Refining a nanobody against a Nocardioidaceae response regulator

The target is a DNA-binding response regulator from Nocardioidaceae, or possibly one domain of it.

Target sequence: MISVLLADGHDVVRVGVRTVLQPEPDIEVVGEARTAAEARPLIATLRPDVLILDAHLPDSSGVALCREALAIKSDIRCMILATDADDEVMSQAIMAGAAGYVLKQIEATSLVSGVRLVASGHTLFDPEAAAKVVHNVEERRRMHEVVAELTPQQRRILVLLAEGISNRQIADRLVLAEKTVKNHITGLLAKLGVSHRTQAALMASQLLEDGVVPRPAPPADDTRQVKGPGPNGGPVPPHPRGPAPSRASNRSR

Starting nanobody, with both chains numbered sequentially rather than by an antibody scheme: EVQLVESGGGLVQPGGSLTLSCAASGFTISTYVMAWYRQAPGKKRELVAGIYRSGRSRYMDSVKGRFTISRDNAKNSVYLQMNSLRAEDTAVYYCAAVDPTGTPELYWGQGTLVTVSS

Predicted starting complex, target first:
């Protein structure tokens, strides 16, 4: 007998899933929640075999709730239901320890068999897509570790390299000697594992876009200076280019 | 007013048995999931056993085979039969209730003390 808890903010989805699962003699829907806040006490008390989660709950992500559920009972099998195929959400689900990522367009017989497979220890992810997602997450984690070993000055220089400015311009911006900037860049290249400044600039652009390197806060406007321009011909706010939304989107395959 | 009142706690020797009772008032337990939790001194409250509306039960690993949860919807009551008691079972035991499909709030009793010592 497989116990199922369902968490989804949409009444129609909950009714549909319950209607499909409840006739099955080996499946019991033991509870339903509309929010993560409602689900938490139910997970703790009901201890279901399978937790079916909407990817996007009104008050939390389904991935966050999956992580919390596994902290309560490590052998809960979480199936995340999503409206869209989204590689970023699927990546997060895999890393959180979810047992599956399934589209809500699934046919009734496929939902029933999916619950049985997940409860028996199988996972419901595309194997090739899942392997790519795991590789990308491991590479991002590796880059977080590398960035964490940078000195504060090396991080500032890394961000400035992404802007494509010269060593002299970096030195002016940071109030350092140009030789000191060259020495910092040499150490930075070694820590990043690249040979050339151009490789570091490309990597820095990618790390900023991916959110691995936090953008520096812009200065207050009332700190404007009278002196000559930075690399763009005027007093330069340290306003970084915004992260590219397409890299942070939850709507990828 | 929703109330859960536990009874049946006491002092018992290791290897002994005890039956806890939980009487509910202000609601009908038939539509609720019922549970027993316990809290030993200096520890967090932990789930001991739960029973679904269907009558199927769940147990923490350390009490499986020794404890039995049951419900009597006609008496609006839940029981915990505790056999082969050990010193580590010493705790305050709490009855709990949750509506698994409504607005789920966990209702608690006041607790009953179980002491297992020689």
């Amino acid at each position: 007998m497989i116990s199922v808890l369902l968490a989804d903010g949409h009444d129609v989805v909950r009714v549909g899933v319950r209607t499909v699962l409840q006739p099955e003699p080996d499946i019991e829907v033991v509870g339903e929640a509309r929010t993560a806040a409602e689900a938490r006490p139910l997970i703790a008390t009901l201890r279901p075999d399978v937790l079916i989660l909407d990817a996007h709950l009104p008050d939390s992500s389904g991935v966050a709730l999956c992580r919390e559920a596994l902290a309560i009972k490590s052998d809960i099998r979480c199936m995340i239901l999503a409206t869209d195929a989204d590689d970023e959400v699927m990546s997060q689900a895999i890393m959180a320890g979810a047992a599956g990522y399934v589209l809500k367009q699934i046919e009734a017989t496929s939902l029933v068999s999916g619950v049985r497979l997940v409860a028996s220890g199988h996972t419901l992810f595309d194997p090739e897509a899942a392997a790519k997602v795991v590789h990308n997450v491991e590479e991002r984690r590796r880059m977080h570790e590398v960035v964490a070993e940078l000195t504060p000055q090396q991080r500032r220089i890394l961000v400035l390299l992404a802007e494509g400015i010269s060593n002299r311009q970096i030195a002016d911006r940071l109030v350092l000697a140009e030789k000191t900037v060259k020495n910092h860049i040499t150490g930075l290249l070694a820590k990043l594992g690249v040979s050339h400044r151009t490789q570091a600039a490309l990597m820095a652009s990618q790390l900023l876009e991916d959110g691995v390197v936090p953008r520096p806060a812009p200065p207050a406007d009332d700190t404007r200076q009278v002196k000559g321009p930075g690399p763009n011909g005027g007093p330069v706010p340290p306003h970084p280019r915004g992260p590219a939304p397409s890299r942070a989107s939850n709507r990828s395959r | 007013e929703v109330q859960l009142v536990e009874s049946g706690g006491g002092l018992v020797q290791p290897g002994g048995s005890l039956t806890l009772s939980c009487a509910a008032s202000g609601f009908t337990i038939s539509t609720y999931v019922m549970a027993w939790y316990r809290q030993a001194p200096g520890k967090k409250r932990e789930l001991v056993a739960g029973i679904y509306r269907s009558g199927r039960s769940r147990y923490m690993d350390s009490v499986k085979g020794r404890f039995t949860i049951s419900r009597d919807n006609a008496k609006n009551s839940v029981y915990l039969q505790m056999n082969s008691l050990r010193a580590e079972d010493t705790a305050v035991y709490y009855c709990a209730a949750v509506d698994p499909t409504g607005t789920p709030e966990l209702y608690w009793g006041q607790g009953t003390l179980v002491t297992v010592s020689s």

All structures and binding outcomes here are computed predictions, and none has been tested by experiment.

Step 1. If the binder is given T103P, it is predicted to bind about as well as the starting sequence, which remains the working design. In CDR3, T103 only grazes target R34, and proline makes no lasting contact. Binder R56 also loses its hydrogen bond to the backbone of target M1, at no apparent net cost.

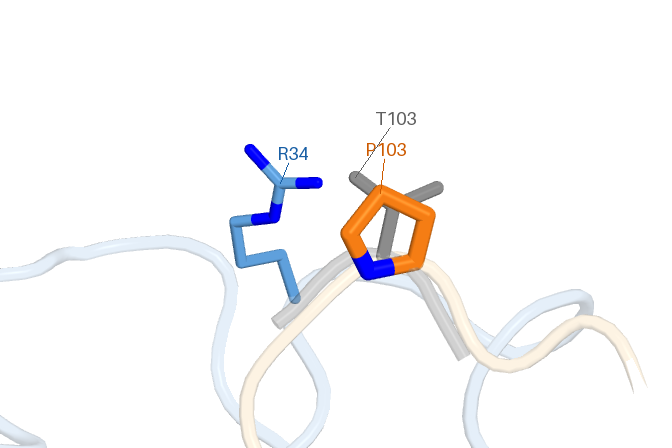
T103P beside target R34, with the old side chain in gray, the new one in orange and the target in blue. Dashes in these pictures mark polar contacts in a single prediction; a bond that most other predictions lack is treated as absent in the text.

Step 2. Y52F+R53N+T103G, compared with the working design, produces far looser predicted binding. In CDR2, Y52 rests against target S3, V30 and L46 and hydrogen bonds to S3 and the L46 backbone, while binder R53 and T103 make only glancing contacts. Phenylalanine lacks the hydroxyl for those bonds, a plausible cause, but the variant cannot be placed reliably and three swaps arrive together.

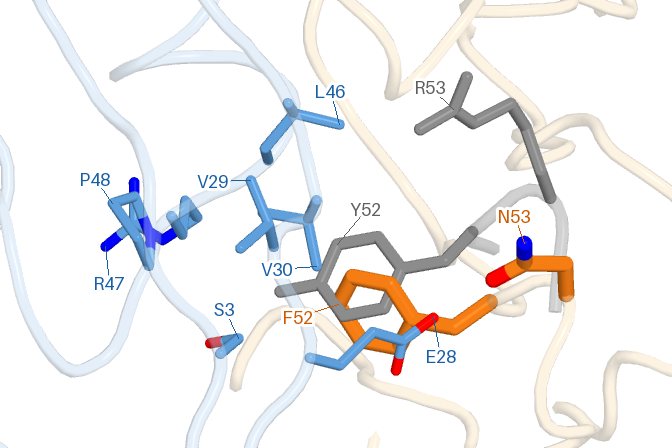
Y52F+R53N with target S3, V29, V30 and L46.

Step 3. Note on R56G+P104A+L106V: predicted binding goes down. Glycine gives up R56's salt bridge to target E28 and its contacts with M1. In CDR3, P104 lies against target E38 and L42, whereas alanine only brushes that helix, and V106 loses a faint touch on target T45. The binder shifts and its V98 leaves target L42. Any of these losses could contribute.

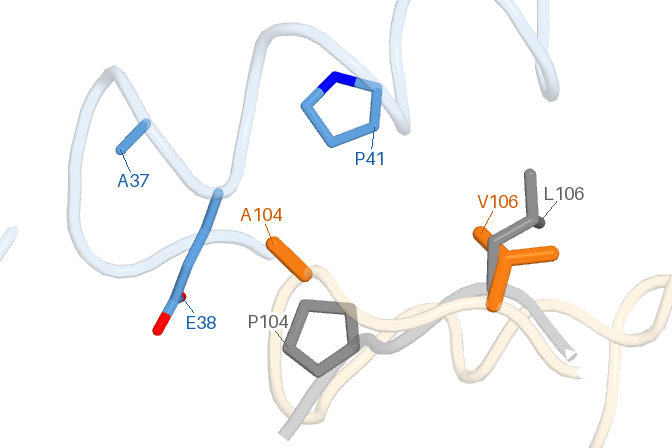
P104A+L106V overlaid near target A37, E38 and P41.

Step 4. If the binder is given R53W+L106S, it is expected to bind far worse. R53 skims target V29 and V30, and binder L106 skims target T45. One position gains a bulky ring and the other loses a hydrophobic side chain, but such light contacts do not explain the drop, and the variant has no dependable modelled position.

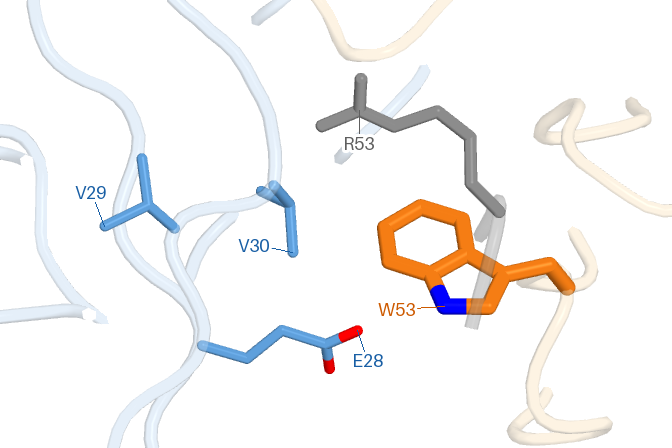
R53W with target E28, V29 and V30.

Step 5. Against the working design, V33Y produces looser predicted binding. This CDR1 valine sits against target L46. Tyrosine keeps that contact, reaches target T45 and bonds to its backbone, while binder P100 also meets L46. However, the hydrogen bonds from binder Y37, Y52 and R56 to target T45, S3 and M1, respectively, disappear. The larger ring seems to gain its contacts at its neighbors' expense.

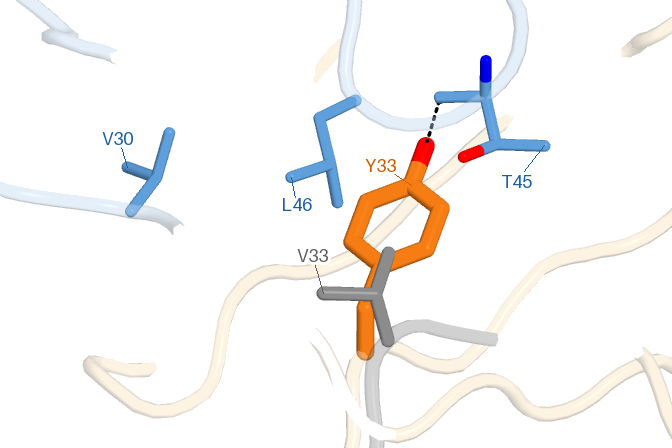
V33Y with target V30, T45 and L46.

Step 6. Note on R53T+S57T: predicted binding falls sharply. In CDR2, R53's slight contact with target V29 and V30 goes, and position 57 holds no lasting contact as either serine or threonine. Binder P104 also comes off target L42. These small changes leave the size of the loss unexplained.

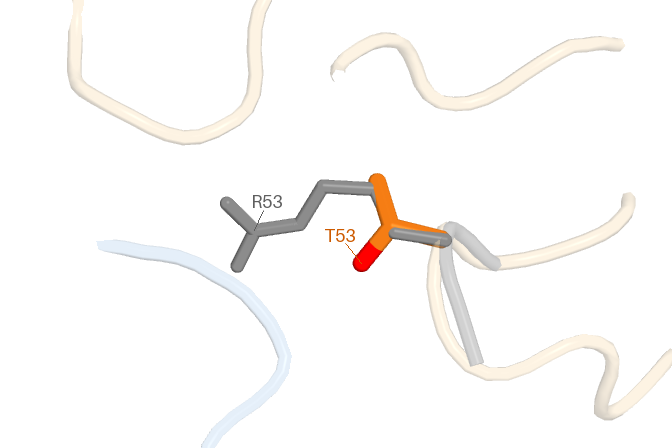
R53T, with the old and new side chains overlaid.

Step 7. With Y52I+P104F, the binder is predicted to bind far worse. Isoleucine removes both the ring and the hydroxyl that Y52 presents to target S3, V30 and L46. Phenylalanine puts a large ring where a compact proline meets target E38 and L42. No trustworthy complex emerges, and either swap could be responsible.

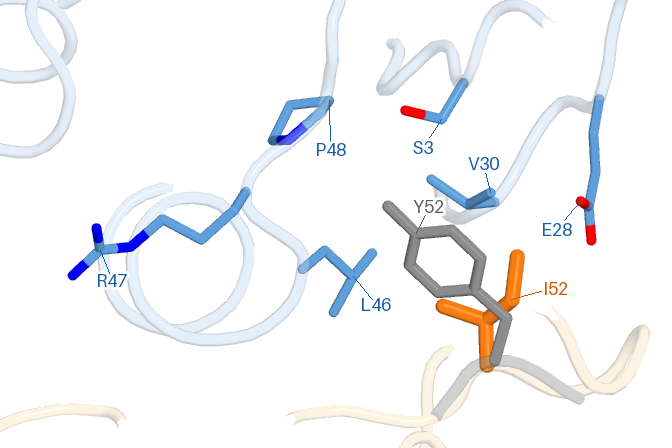
Y52I overlaid near target S3, V30 and L46.

Step 8. S54R, compared with the working design, produces weaker computed binding. This CDR2 serine hydrogen bonds to target E28. Arginine might look like a natural partner for glutamate, but here it merely leans on E28 without forming a salt bridge. A short, well-placed hydrogen bond donor appears more useful than a long, oppositely charged one.

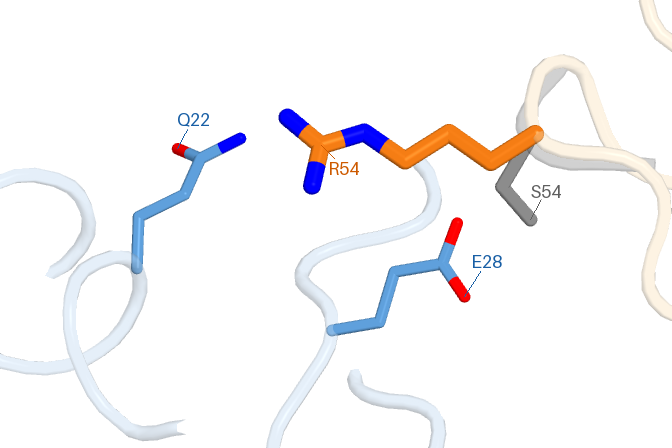
S54R with target Q22 and E28.

Step 9. Note on P104N: modelled binding goes down. Asparagine loses proline's contacts with target E38 and L42 and finds no stable replacement. The binder shifts, its V98 leaves target L42, and its R56 loses the bond to target M1. This resembles step 3 and suggests that proline helps seat CDR3 on the target helix in this arrangement.

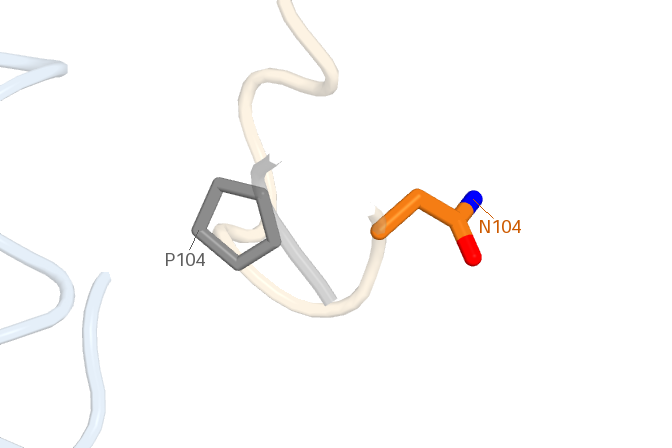
P104N, with the old and new side chains overlaid.

Step 10. If the binder is given R53V+T103P, it is predicted to bind better, and both swaps enter the working design. Neither new residue holds a steady contact. The faint touches on target V29, V30 and R34 vanish, as does binder R56's bond to target M1, so the contacts do not explain the gain. Since T103P alone is neutral, R53V appears to matter, by itself or together with the proline.

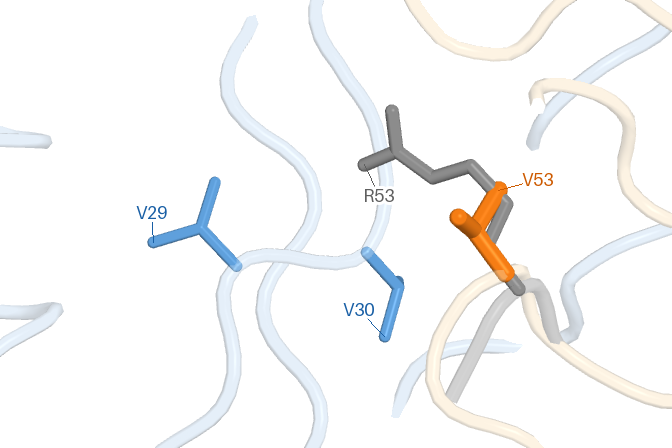
R53V with target V29 and V30.

Step 11. G102E, compared with the new working design, produces looser predicted binding. The CDR3 glycine has no regular partner, while glutamate lies along target R34 and forms a salt bridge with it. Meanwhile, binder P104 loses contact with target P41. The new ion pair may not repay the disturbance to the loop.

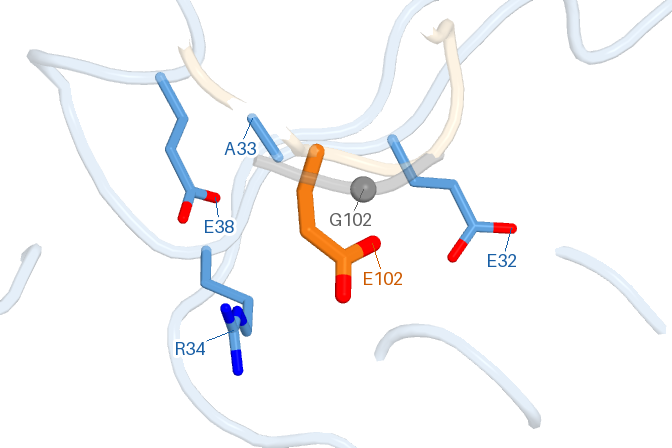
G102E with target E32, R34 and E38.

Step 12. Note on A35L+R56V+P100Y: predicted binding drops steeply. Leucine adds bulk where binder A35 just reaches target T45. Valine cannot keep R56's salt bridge to target E28, and tyrosine replaces a rigid CDR3 proline whose backbone bonds to that of target E32. The variant's placement is too uncertain to show which matters.

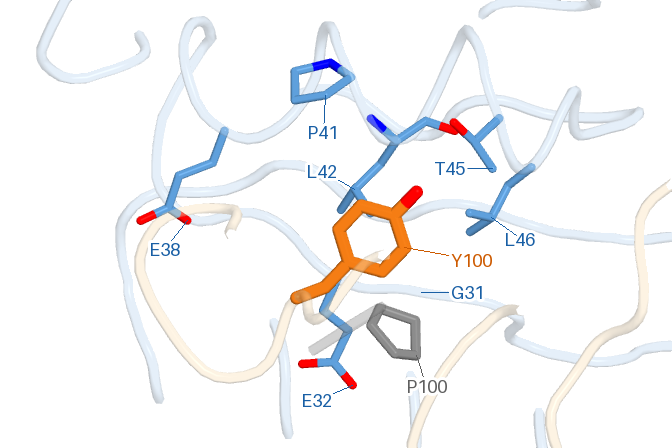
P100Y overlaid near target E32, L42 and L46.

Step 13. Given V33Q+P100Y, the binder is expected to bind far worse. Glutamine brings a polar group to V33's hydrophobic contact with target L46, and losing P100 may disturb the backbone bond to target E32. Again there is no reliable complex. P100Y is shared with the previous step, which makes it a suspect, but it is not tested alone.

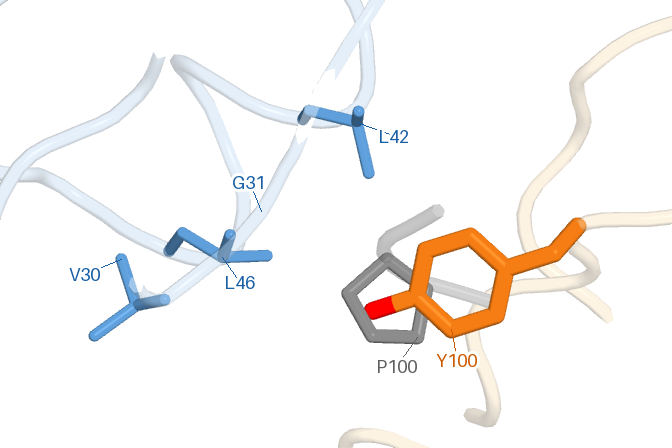
P100Y overlaid near target V30, G31, L42 and L46.

Step 14. Y52L+R56H, set against the working design, produces much looser predicted binding. Leucine cannot make Y52's hydrogen bond to the target L46 backbone. Histidine is shorter than arginine and mostly uncharged, so it is a poor substitute in the salt bridge to target E28. These are inferences from the old contacts, because the variant finds no convincing position.

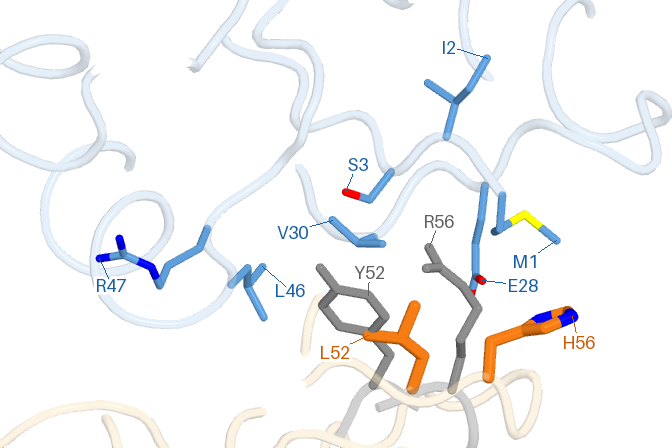
Y52L+R56H with target M1, S3, E28 and L46.

Step 15. Note on R58Y+G102R+L106I: predicted binding goes up, and all three swaps join the working design. In CDR2, R58 bonds to target S3 and pairs with D49, but also sits near the target's positively charged K73. Tyrosine instead lies against target T45, L46 and R47 and hydrogen bonds to the T45 backbone. Binder R102 rests on target R34 despite the like charges of R34 and R14. Position 106 trades a light touch on target T45 for one on P41, and binder V98 leaves target L42. The tyrosine's fit at the helix end is an appealing explanation, but no variant isolates it.

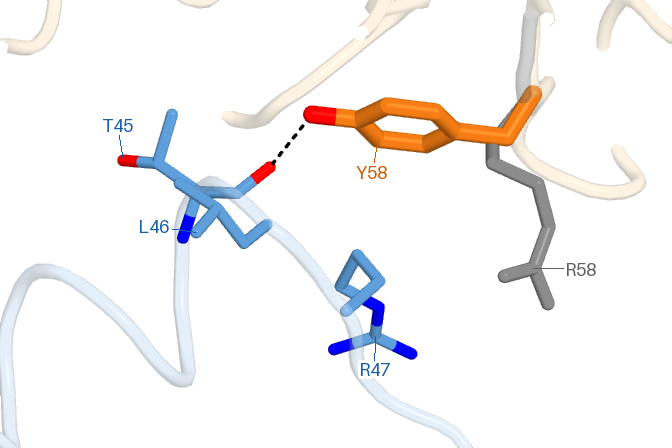
R58Y overlaid near target T45, L46 and R47.

Step 16. If the binder is given P104G, it is predicted to bind better, so the swap is kept. Proline's contacts with target E38 and L42 give way to a hydrogen bond between the backbones of glycine and target E32, and the binder shifts. Its Y52 gains bonds to target S3 and the R47 backbone and now leans on E28 instead of L46. Binder R56 loses its salt bridge to target E28, and binder V98 leaves target T45. Unlike proline, glycine has a backbone NH to donate. So do alanine and asparagine, so the difference from steps 3 and 9 may lie in glycine's small size and flexibility, or in the swaps adopted since.

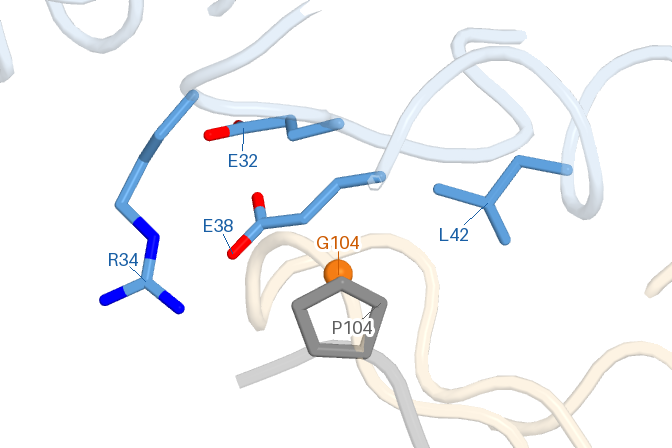
P104G with target E32, R34, E38 and L42.

Step 17. Y32V+R102E produces about equivalent predicted binding, and the working design stays as it is. Binder position 32 has no persistent contact either way, and position 102 only grazes target E32 with either charge. Binder T101 and P103 lose contacts with target R18 and A33, respectively, with little net effect. A positive charge at 102 thus seems unnecessary in this arrangement.

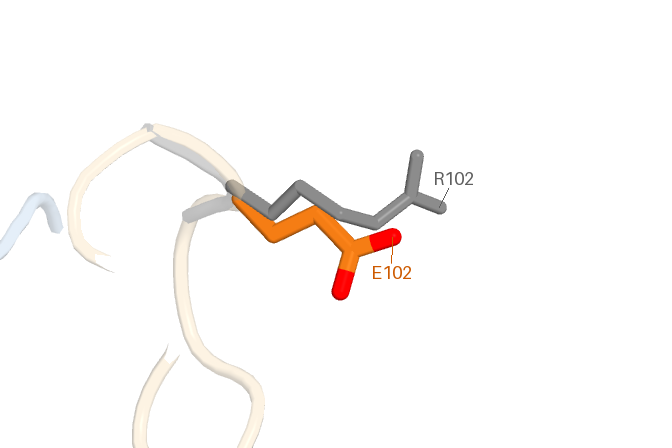
R102E, showing the old and new side chains.

The best design is the one from step 16. It carries R53V+R58Y+G102R+T103P+P104G+L106I, has a confidently modelled interface, and is predicted to bind far better than the start.

Final sequence: EVQLVESGGGLVQPGGSLTLSCAASGFTISTYVMAWYRQAPGKKRELVAGIYVSGRSYYMDSVKGRFTISRDNAKNSVYLQMNSLRAEDTAVYYCAAVDPTRPGEIYWGQGTLVTVSS

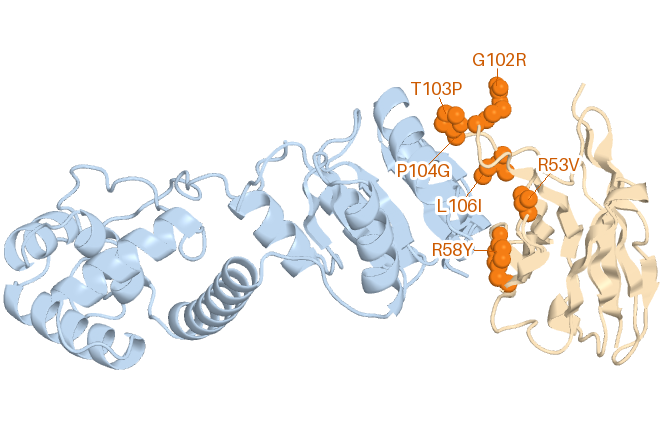
The final complex, with the target in pale blue, the binder in pale orange and the changed side chains as orange spheres.

The predictions favor a binder that covers target L42, T45, L46 and R47 with hydrophobic and aromatic side chains. Compact valines serve at binder positions 33 and 98, supported by L47, M60 and I106, while tyrosines at 37 and 58 add hydrogen bonds to target T45. In CDR2, they favor tyrosine at 52 to reach target S3 and the backbone of L46 and R47, a small serine at 54 for target E28, and arginine at 56 for target M1 and an acidic partner, finally D49. Valine is favored at binder 53, although the contacts do not say why. In CDR3, they favor prolines at 100 and 103, lying on target V30 and on R14 and E32 to R34 respectively, with glycine at 104 pairing its backbone with target E32.

The predictions disfavor a large ring at binder 33, arginine at 54 and asparagine at 104. Every variant that replaces binder Y52, R56 or P100 also fares worse, though always alongside other swaps. Extra contacts or complementary charges are best avoided when they displace existing hydrogen bonds or packing.